The target was the PTS sugar transporter subunit IIBC from Eubacteriales.

Target sequence: MNNIVVICEDINCGNKLQESAKEFNYNIEFEIQNEDTIINEISEKDIKDASAVLFVINKGIEEVNEIERFIDVEYYEVEPCIALENPKQVISEIIADLN

Starting nanobody, numbered sequentially along the chain: EVQLVESGGGLVQPGGSLRLSCAASGFTVSFQAMSWVRQAPGKGLEWVATIRTIGGYTDYVDSVKGRFTISRDNAKKSLYLQMNSLRAEDTAVYYCAKGPGPPGGAKSRGQGTLVTVSS

A model of the two together, with the target as the first chain:
């Protein structure tokens, strides 16, 4: 299964990336981290099974809640504004790296 | 394939400076955090510094803060480590690595470049 896990700060970002990934036959599951809250927390199993994990956050990676779930992942990061404005380009470039 | 090639190591006296370089290819460098890690003789790998694309964030292990500066040039697909005020304990093989610092850990790294700080 072609899955990308996204950690983002905003639901609009997650939705735009999820919609864009369908064009490439990839599924996106996304979790939203906002200060001390996690919305739609993604399990460690699903993270380990994913082809990549994309961080769309402006804070340091050490500030990500429950970061131990992300040990040894195929790491990607992108600025939230880029993901909102060009979600298809972001997804296509990551997929190209993976293939 | 991911390829990382370190250069710039050598023998230097305490208090001296060196600049390490890393040439990266085979991946979208602009979507990656990049790190330097090092391995001193007889020890395990130690994370040294990380630079992100997002916000230009940098972070360093406490022992090198104020002495080392990590930088990157995404157009040249290059990563750099400027090392000033070098000490004997900085002697190590230095590797550049794809990925963030702890806890994410760097996944891919090159063959390394040796830095020896000795009188």
């Amino acid at each position: 299964m072609n899955n990308i896990v996204v950690i983002c700060e905003d639901i609009n970002c997650g939705n735009k990336l999820q919609e864009s990934a369908k064009e490439f036959n990839y599924n996106i599951e996304f979790e939203i981290q906002n200060e001390d809250t996690i919305i739609n927390e993604i399990s460690e199993k699903d993270i380990k099974d994913a082809s990549a994990v994309l961080f769309v956050i402006n804070k340091g990676i050490e500030e990500v809640n429950e970061i131990e779930r992300f040990i040894d992942v195929e790491y990607y990061e992108v600025e939230p504004c880029i993901a909102l404005e060009n979600p298809k380009q972001v997804i296509s470039e990551i997929i190209a790296d993976l293939n | 394939e991911v390829q990382l090639v370190e250069s710039g190591g050598g023998l230097v006296q305490p208090g001296g400076s060196l600049r390490l370089s890393c040439a990266a290819s085979g991946f979208t460098v602009s979507f990656q955090a990049m790190s330097w890690v090092r391995q001193a003789p007889g020890k395990g790998l130690e994370w040294v510094a990380t630079i992100r694309t997002i916000g230009g964030y940098t972070d360093y292990v406490d022992s090198v803060k104020g002495r080392f500066t990590i930088s990157r040039d995404n157009a040249k697909k290059s990563l750099y480590l400027q090392m000033n005020s070098l000490r004997a304990e900085d002697t190590a093989v230095y590797y550049c690595a794809k990925g963030p610092g702890p806890p994410g850990g760097a996944k891919s790294r090159g063959q390394g470049t040796l830095v020896t700080v000795s009188s």

All structures and binding outcomes here are predictions from a modelled interface, not measurements.

## Candidate 1: position 52

Arg52→Asn, in CDR2, was predicted to impair binding severely. The arginine had formed a salt bridge with the target's Glu77, lain against that residue and hydrogen-bonded to the backbone of target Lys59. The variant could not be placed reliably, perhaps because asparagine was too short and polar to cover the same surface.

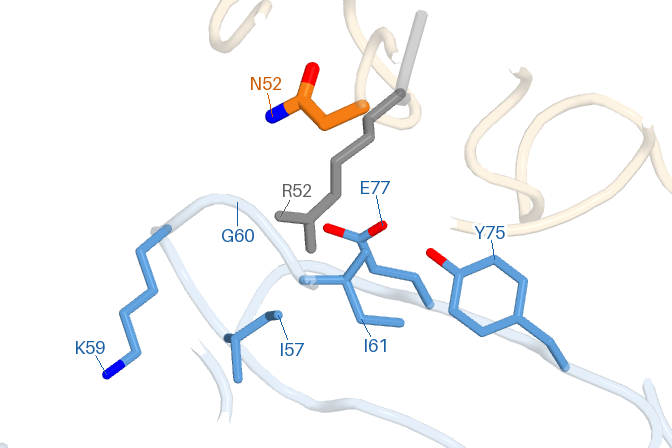
Arg52→Asn near target Lys59 and Glu77, with the old side chain in gray, the new one in orange and target residues in blue. Each close-up shows one of several predicted models, with close polar atoms joined by dashes; only those that persist from model to model count as bonds in the text.

## Candidate 2: positions 27, 32 and 104

Phe27→Glu + Gln32→Asn + Gly104→Asp ranked far worse than the starting design, with no convincing bound arrangement. Shortening Gln32 may have broken its hydrogen bond to the target's Tyr75 backbone. The new carboxylates at 27 and 104 also risked repulsion from target Asp97 and Asp72, respectively, but these effects could not be separated.

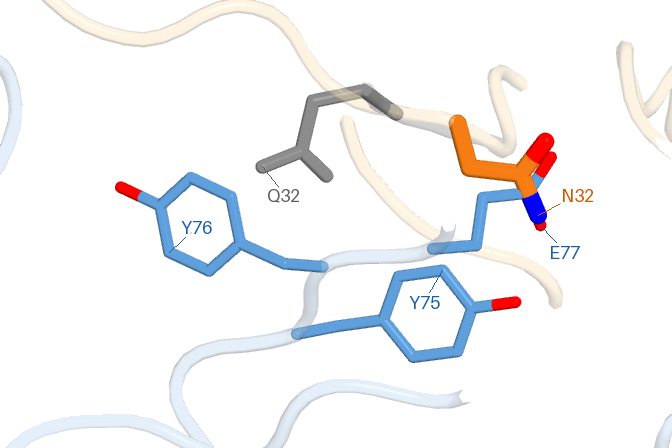
Gln32→Asn laid onto the earlier design's pose, beside target Tyr75, Tyr76 and Glu77.

## Candidate 3: position 53

With Thr53→Lys, predicted affinity fell sharply. This CDR2 threonine had rested against target Glu77 and hydrogen-bonded to it through the main chain. A lysine beside a glutamate might look attractive, yet no dependable complex emerged, suggesting that the long side chain did not fit.

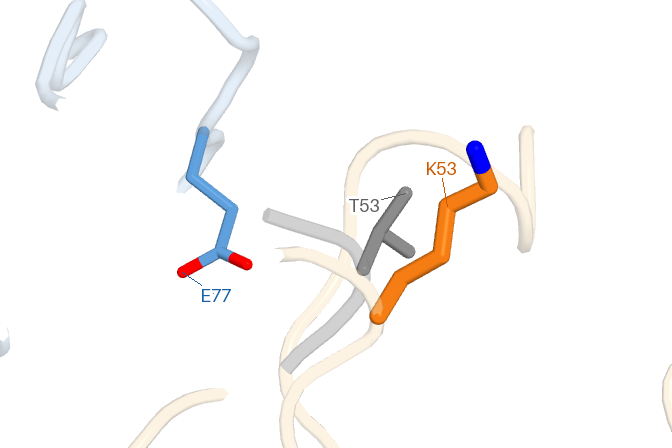
Thr53→Lys beside target Glu77.

## Candidate 4: position 31

Phe31→Leu, in CDR1, was predicted to improve binding. Phenylalanine had contacted the target's strand residue Val78 and helical residues Val90, Glu93 and Ile94. Leucine settled on target Tyr76 and Val78 and kept the backbone-to-backbone hydrogen bond with Glu77.

The binder's Thr28 also gained contact with target Glu93, and its Gly55 backbone bonded to target Glu79. The smaller hydrophobe may have let the loops seat more closely, and this design became the incumbent.

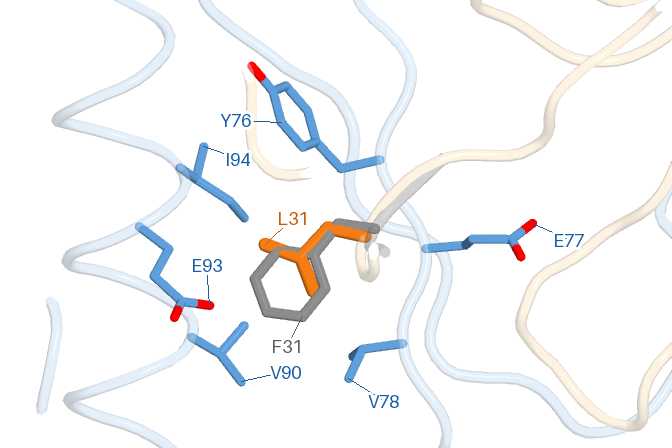
Phe31→Leu among target Tyr76, Val78, Val90, Glu93 and Ile94.

## Candidate 5: position 104

The modelled interface improved with Gly104→Trp in CDR3. Where glycine had only grazed target Asp72, tryptophan lay against the target's Phe55, Ile67, Phe70, Ile71 and Tyr75 and hydrogen-bonded to the backbones of Phe70 and Val73. Covering this hydrophobic patch with a large ring apparently outweighed losses elsewhere, including the bond from binder Lys107 to the target's Asp72 backbone. Trp104 was carried forward with Leu31.

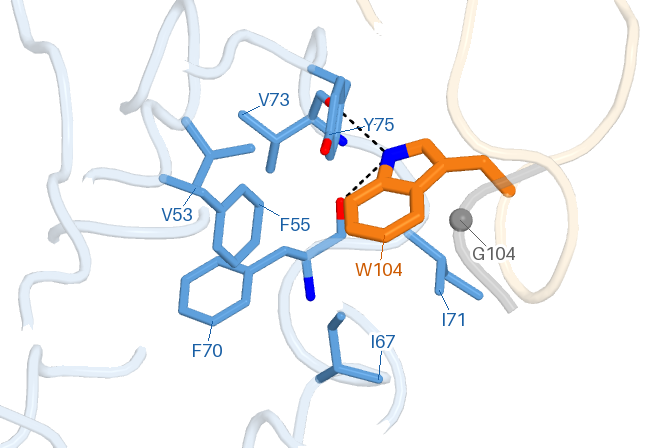
Gly104→Trp with target Phe55, Ile67, Phe70, Ile71, Val73 and Tyr75.

## Candidate 6: positions 32, 100 and 104

Gln32→Arg + Pro100→Val + Trp104→Asp was expected to reduce affinity greatly, and no trustworthy pose was found. Each replaced residue had engaged target Tyr75, Gln32 through a hydrogen bond and the others through packing. Exchanging tryptophan for a charge on a hydrophobic patch was probably costly, although its share of the loss was not isolated.

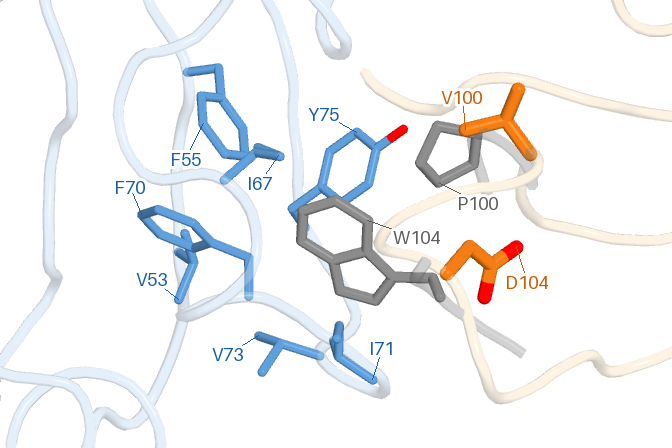
Trp104→Asp + Pro100→Val near target Phe55, Ile67, Phe70 and Tyr75.

## Candidate 7: position 53

Thr53→Val left predicted affinity essentially unchanged, so the incumbent stayed. Valine, nearly the same shape as threonine, preserved both the packing and the main-chain hydrogen bond with target Glu77. Compact shape therefore seemed to matter more than the hydroxyl.

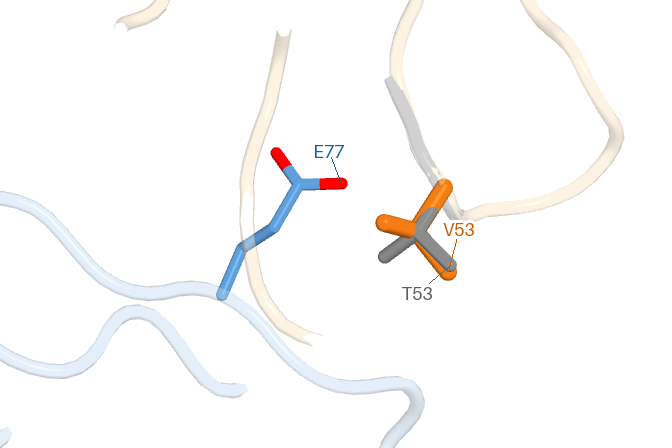
Thr53→Val next to target Glu77.

## Candidate 8: position 107

Lys107→Arg ranked about level with the incumbent and was not adopted. By now this CDR3 lysine had no persistent target contact, and arginine merely brushed the target's Ile71, Asp72 and Val73. A conservative exchange at the rim probably had little to alter.

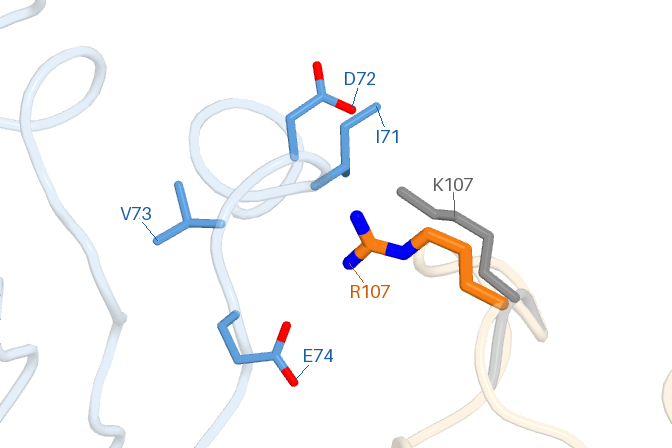
Lys107→Arg near target Ile71, Asp72, Val73 and Glu74.

## Candidate 9: position 52

Arg52→Leu made little difference to predicted binding, and the incumbent stood. Leucine gave up the salt bridge to target Glu77 and the bond to the Lys59 backbone, packing instead against target Gly60, Ile61 and Glu77. Nearby, binder Ile54 and Tyr57 gained contacts. The salt bridge thus appeared dispensable, provided nonpolar packing took its place, something asparagine could hardly have offered.

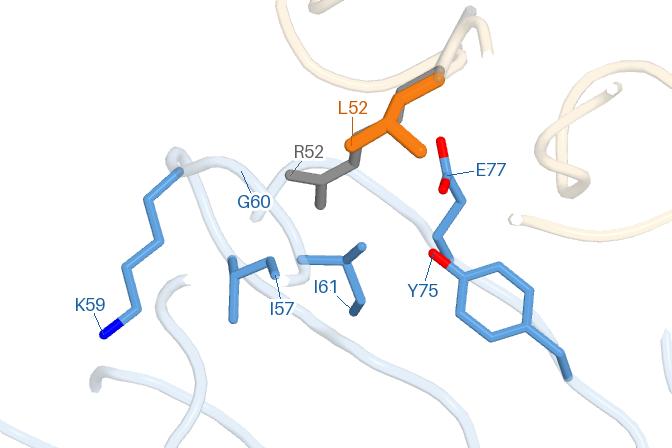
Arg52→Leu with target Lys59, Gly60, Ile61 and Glu77.

## Candidate 10: position 100

Pro100→Val made the modelled interface deteriorate markedly. Proline had sat against target Tyr75, whereas valine only skimmed it and Ile61. Further along CDR3, Pro103 lost target Ile67, and Trp104 lost its hydrogen bonds to the target backbone. The proline ring probably held the loop in the shape those neighbours needed.

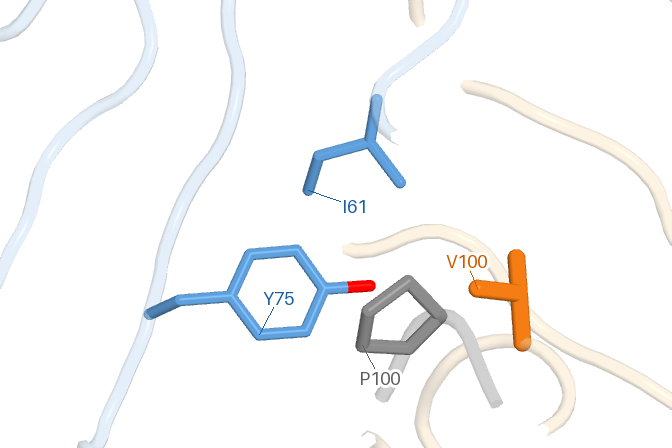
Pro100→Val beside target Ile61 and Tyr75.

## Candidate 11: position 30

Predicted affinity fell with Ser30→Asp in CDR1. Both side chains made only glancing contact with target Glu77, so the local contacts explained little. In CDR3, Pro103 gained a backbone bond to target Asp72 but left Ile67, while Trp104 lost target Phe55 and its bond to Phe70. How the edit produced those distant shifts was unclear.

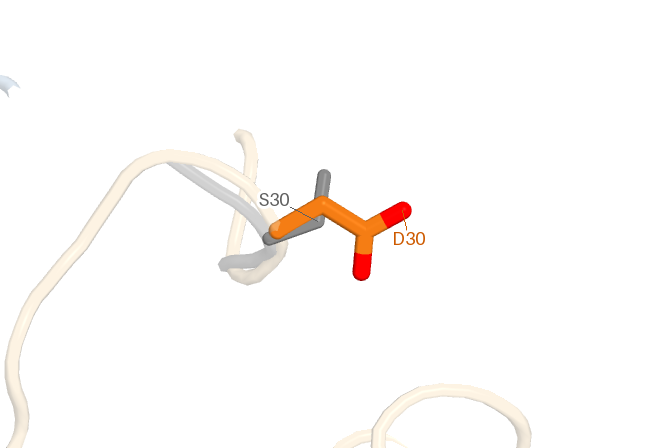
Ser30→Asp, with no target residue close enough to be drawn.

## Candidate 12: positions 52, 55 and 107

Arg52→Phe + Gly55→Lys + Lys107→Arg was expected to enhance affinity. Phe52 traded arginine's polar bonds for packing against target Ile61 and Glu77. Lys55 lay along target Asn58 and made a main-chain hydrogen bond to Glu79, which the incumbent's glycine had scarcely reached. Binder Ile54 gained target Ile57 and Asn58, and binder Tyr57 gained target Lys59, although the binder's Ala33 and Thr53 lost some packing.

Arg107 made no lasting contact and had been neutral alone, so the CDR2 pair was the likelier source of the gain, though neither member was tested separately. All three edits entered the incumbent.

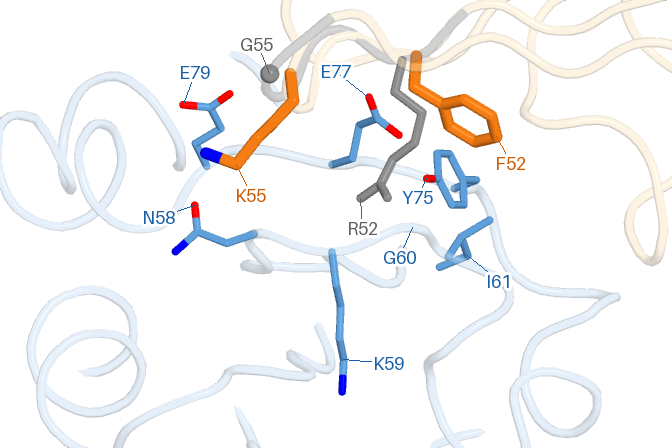
Arg52→Phe + Gly55→Lys with target Asn58, Ile61, Glu77 and Glu79.

## Candidate 13: positions 31, 33 and 104

Leu31→Phe + Ala33→Thr + Trp104→Asp ranked far worse and yielded no credible complex. The edits reversed the earlier change against target Tyr76 and Val78, added bulk near target Tyr75 and Glu77, and removed tryptophan from its hydrophobic patch. Every candidate carrying Asp104 had fared badly, but always alongside other edits.

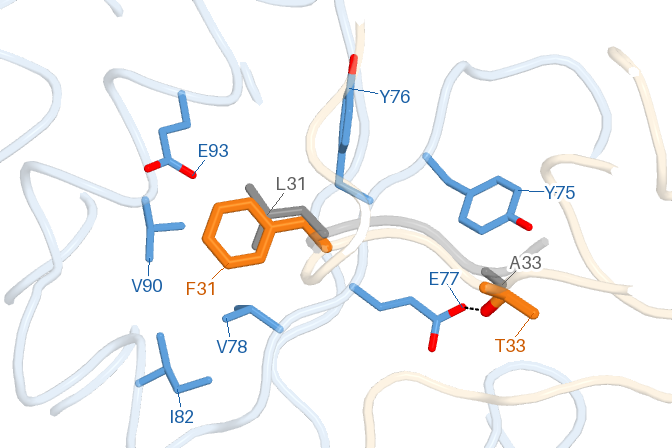
Leu31→Phe + Ala33→Thr near target Tyr75, Tyr76, Glu77 and Val78.

## Candidate 14: position 54

Ile54→Asp brought a steep fall in predicted affinity. This CDR2 isoleucine had spanned the target's Ile57, Asn58, Glu77 and Glu79, with its backbone bonded to Glu77. Aspartate lost all of that and placed a negative charge near target Glu79, so repulsion probably compounded the loss of packing.

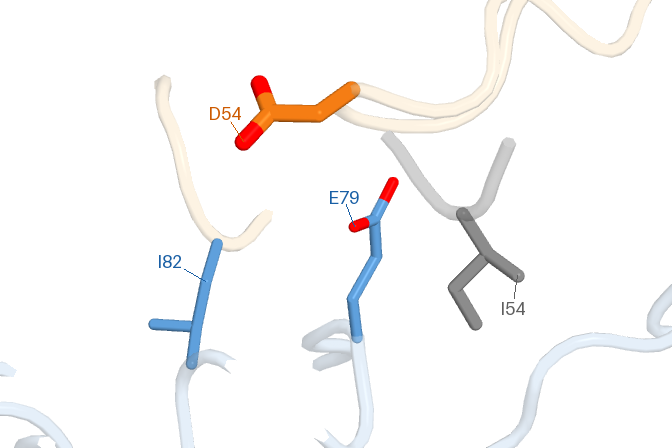
Ile54→Asp near target Glu79 and Ile82, with the old binder laid onto the new pose.

## Candidate 15: position 100

Pro100→Trp was predicted to impair binding heavily. Tryptophan did reach target Ile61, Glu62 and Ile67, and its backbone bonded to Tyr75. However, binder Pro103 lost target Ile67, binder Leu31 lost target Ile94, and CDR2's hydrogen bonds to target Glu77 were rearranged. As with valine, new contacts apparently could not replace proline's fit and its restraint on the loop.

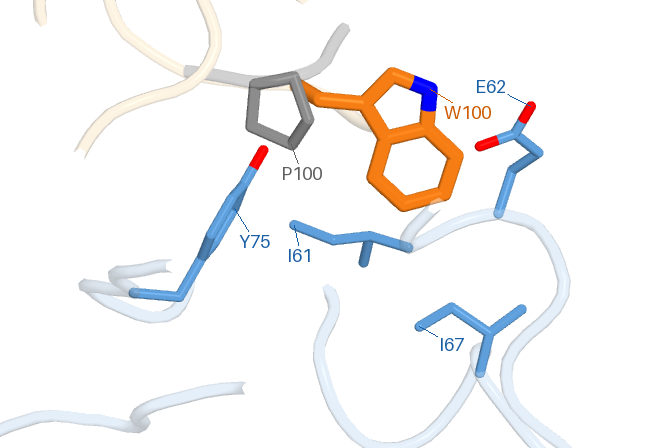
Pro100→Trp among target Ile61, Glu62, Ile67 and Tyr75.

## Candidate 16: position 57

The ranking hardly moved with Tyr57→Ile, and the incumbent was retained. The CDR2 tyrosine had covered target Lys59 and Gly60, which isoleucine touched only lightly. Binder Lys55 gained a hydrogen bond to the target's Asn58 backbone, so either that compensated or the ring had contributed little.

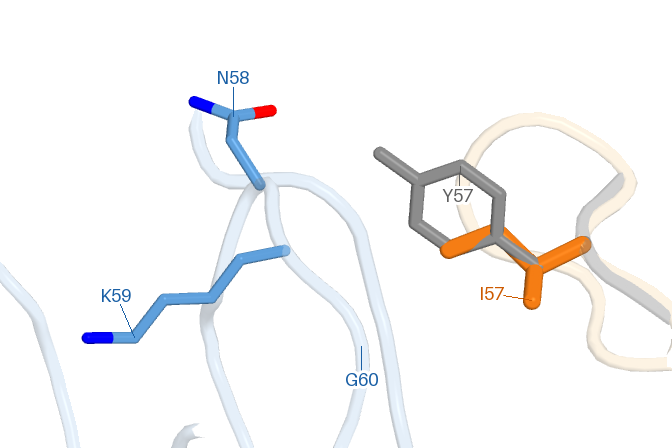
Tyr57→Ile beside target Asn58, Lys59 and Gly60.

## Candidate 17: positions 55, 57 and 98

Lys55→Leu + Tyr57→Arg + Lys98→Leu was expected to reduce affinity drastically, and the binder could not be positioned with confidence. The CDR2 edits changed residues lying on the target's Asn58 to Gly60 loop, while the CDR3 edit removed the salt bridge to target Glu74. Any of these could have contributed.

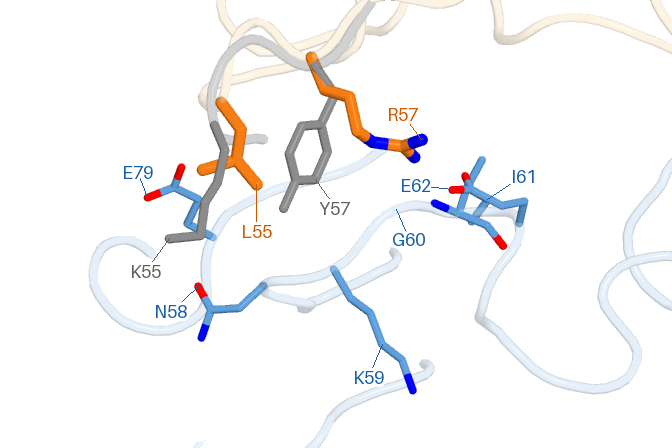
Lys55→Leu + Tyr57→Arg laid onto the earlier design's pose, near target Asn58, Lys59, Gly60 and Glu79.

## The resulting design

Candidate 12 was the best overall and ranked far better than the start. It carried Phe31→Leu + Arg52→Phe + Gly55→Lys + Gly104→Trp + Lys107→Arg.

Final sequence: EVQLVESGGGLVQPGGSLRLSCAASGFTVSLQAMSWVRQAPGKGLEWVATIFTIKGYTDYVDSVKGRFTISRDNAKKSLYLQMNSLRAEDTAVYYCAKGPGPPWGARSRGQGTLVTVSS

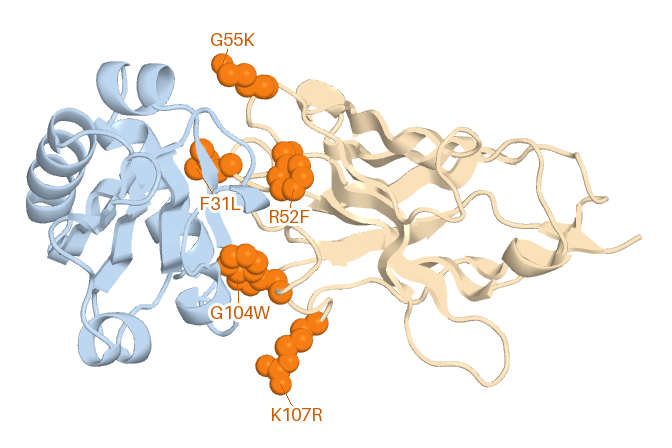
The whole final complex, with the target in pale blue, the binder in pale orange and side chains that differ from the start as orange spheres.

The predictions favored a binder that hydrogen-bonded along the target's Tyr75 to Val78 strand and covered the surrounding surface with well-fitting hydrophobes. In CDR1 that meant leucine over phenylalanine at 31, with Thr28 and Gln32 bonding to target Asp97 and Tyr75. In CDR3 it meant tryptophan at 104 on the patch around target Phe70, supported by Pro100 and Pro103. Binder Lys98 paired with target Glu74, though it was never tested alone.

In CDR2 the predictions favored a side chain large enough to pack at 52, a compact threonine or valine at 53, and isoleucine at 54, with Phe52 and Lys55 together in the best design. Positions 57 and 107 tolerated isoleucine and arginine, respectively. The predictions argued against replacing Pro100, putting a short polar residue at 52 or a long charged one at 53, and adding aspartate at 30, 54 or probably 104 opposite this acidic and hydrophobic surface.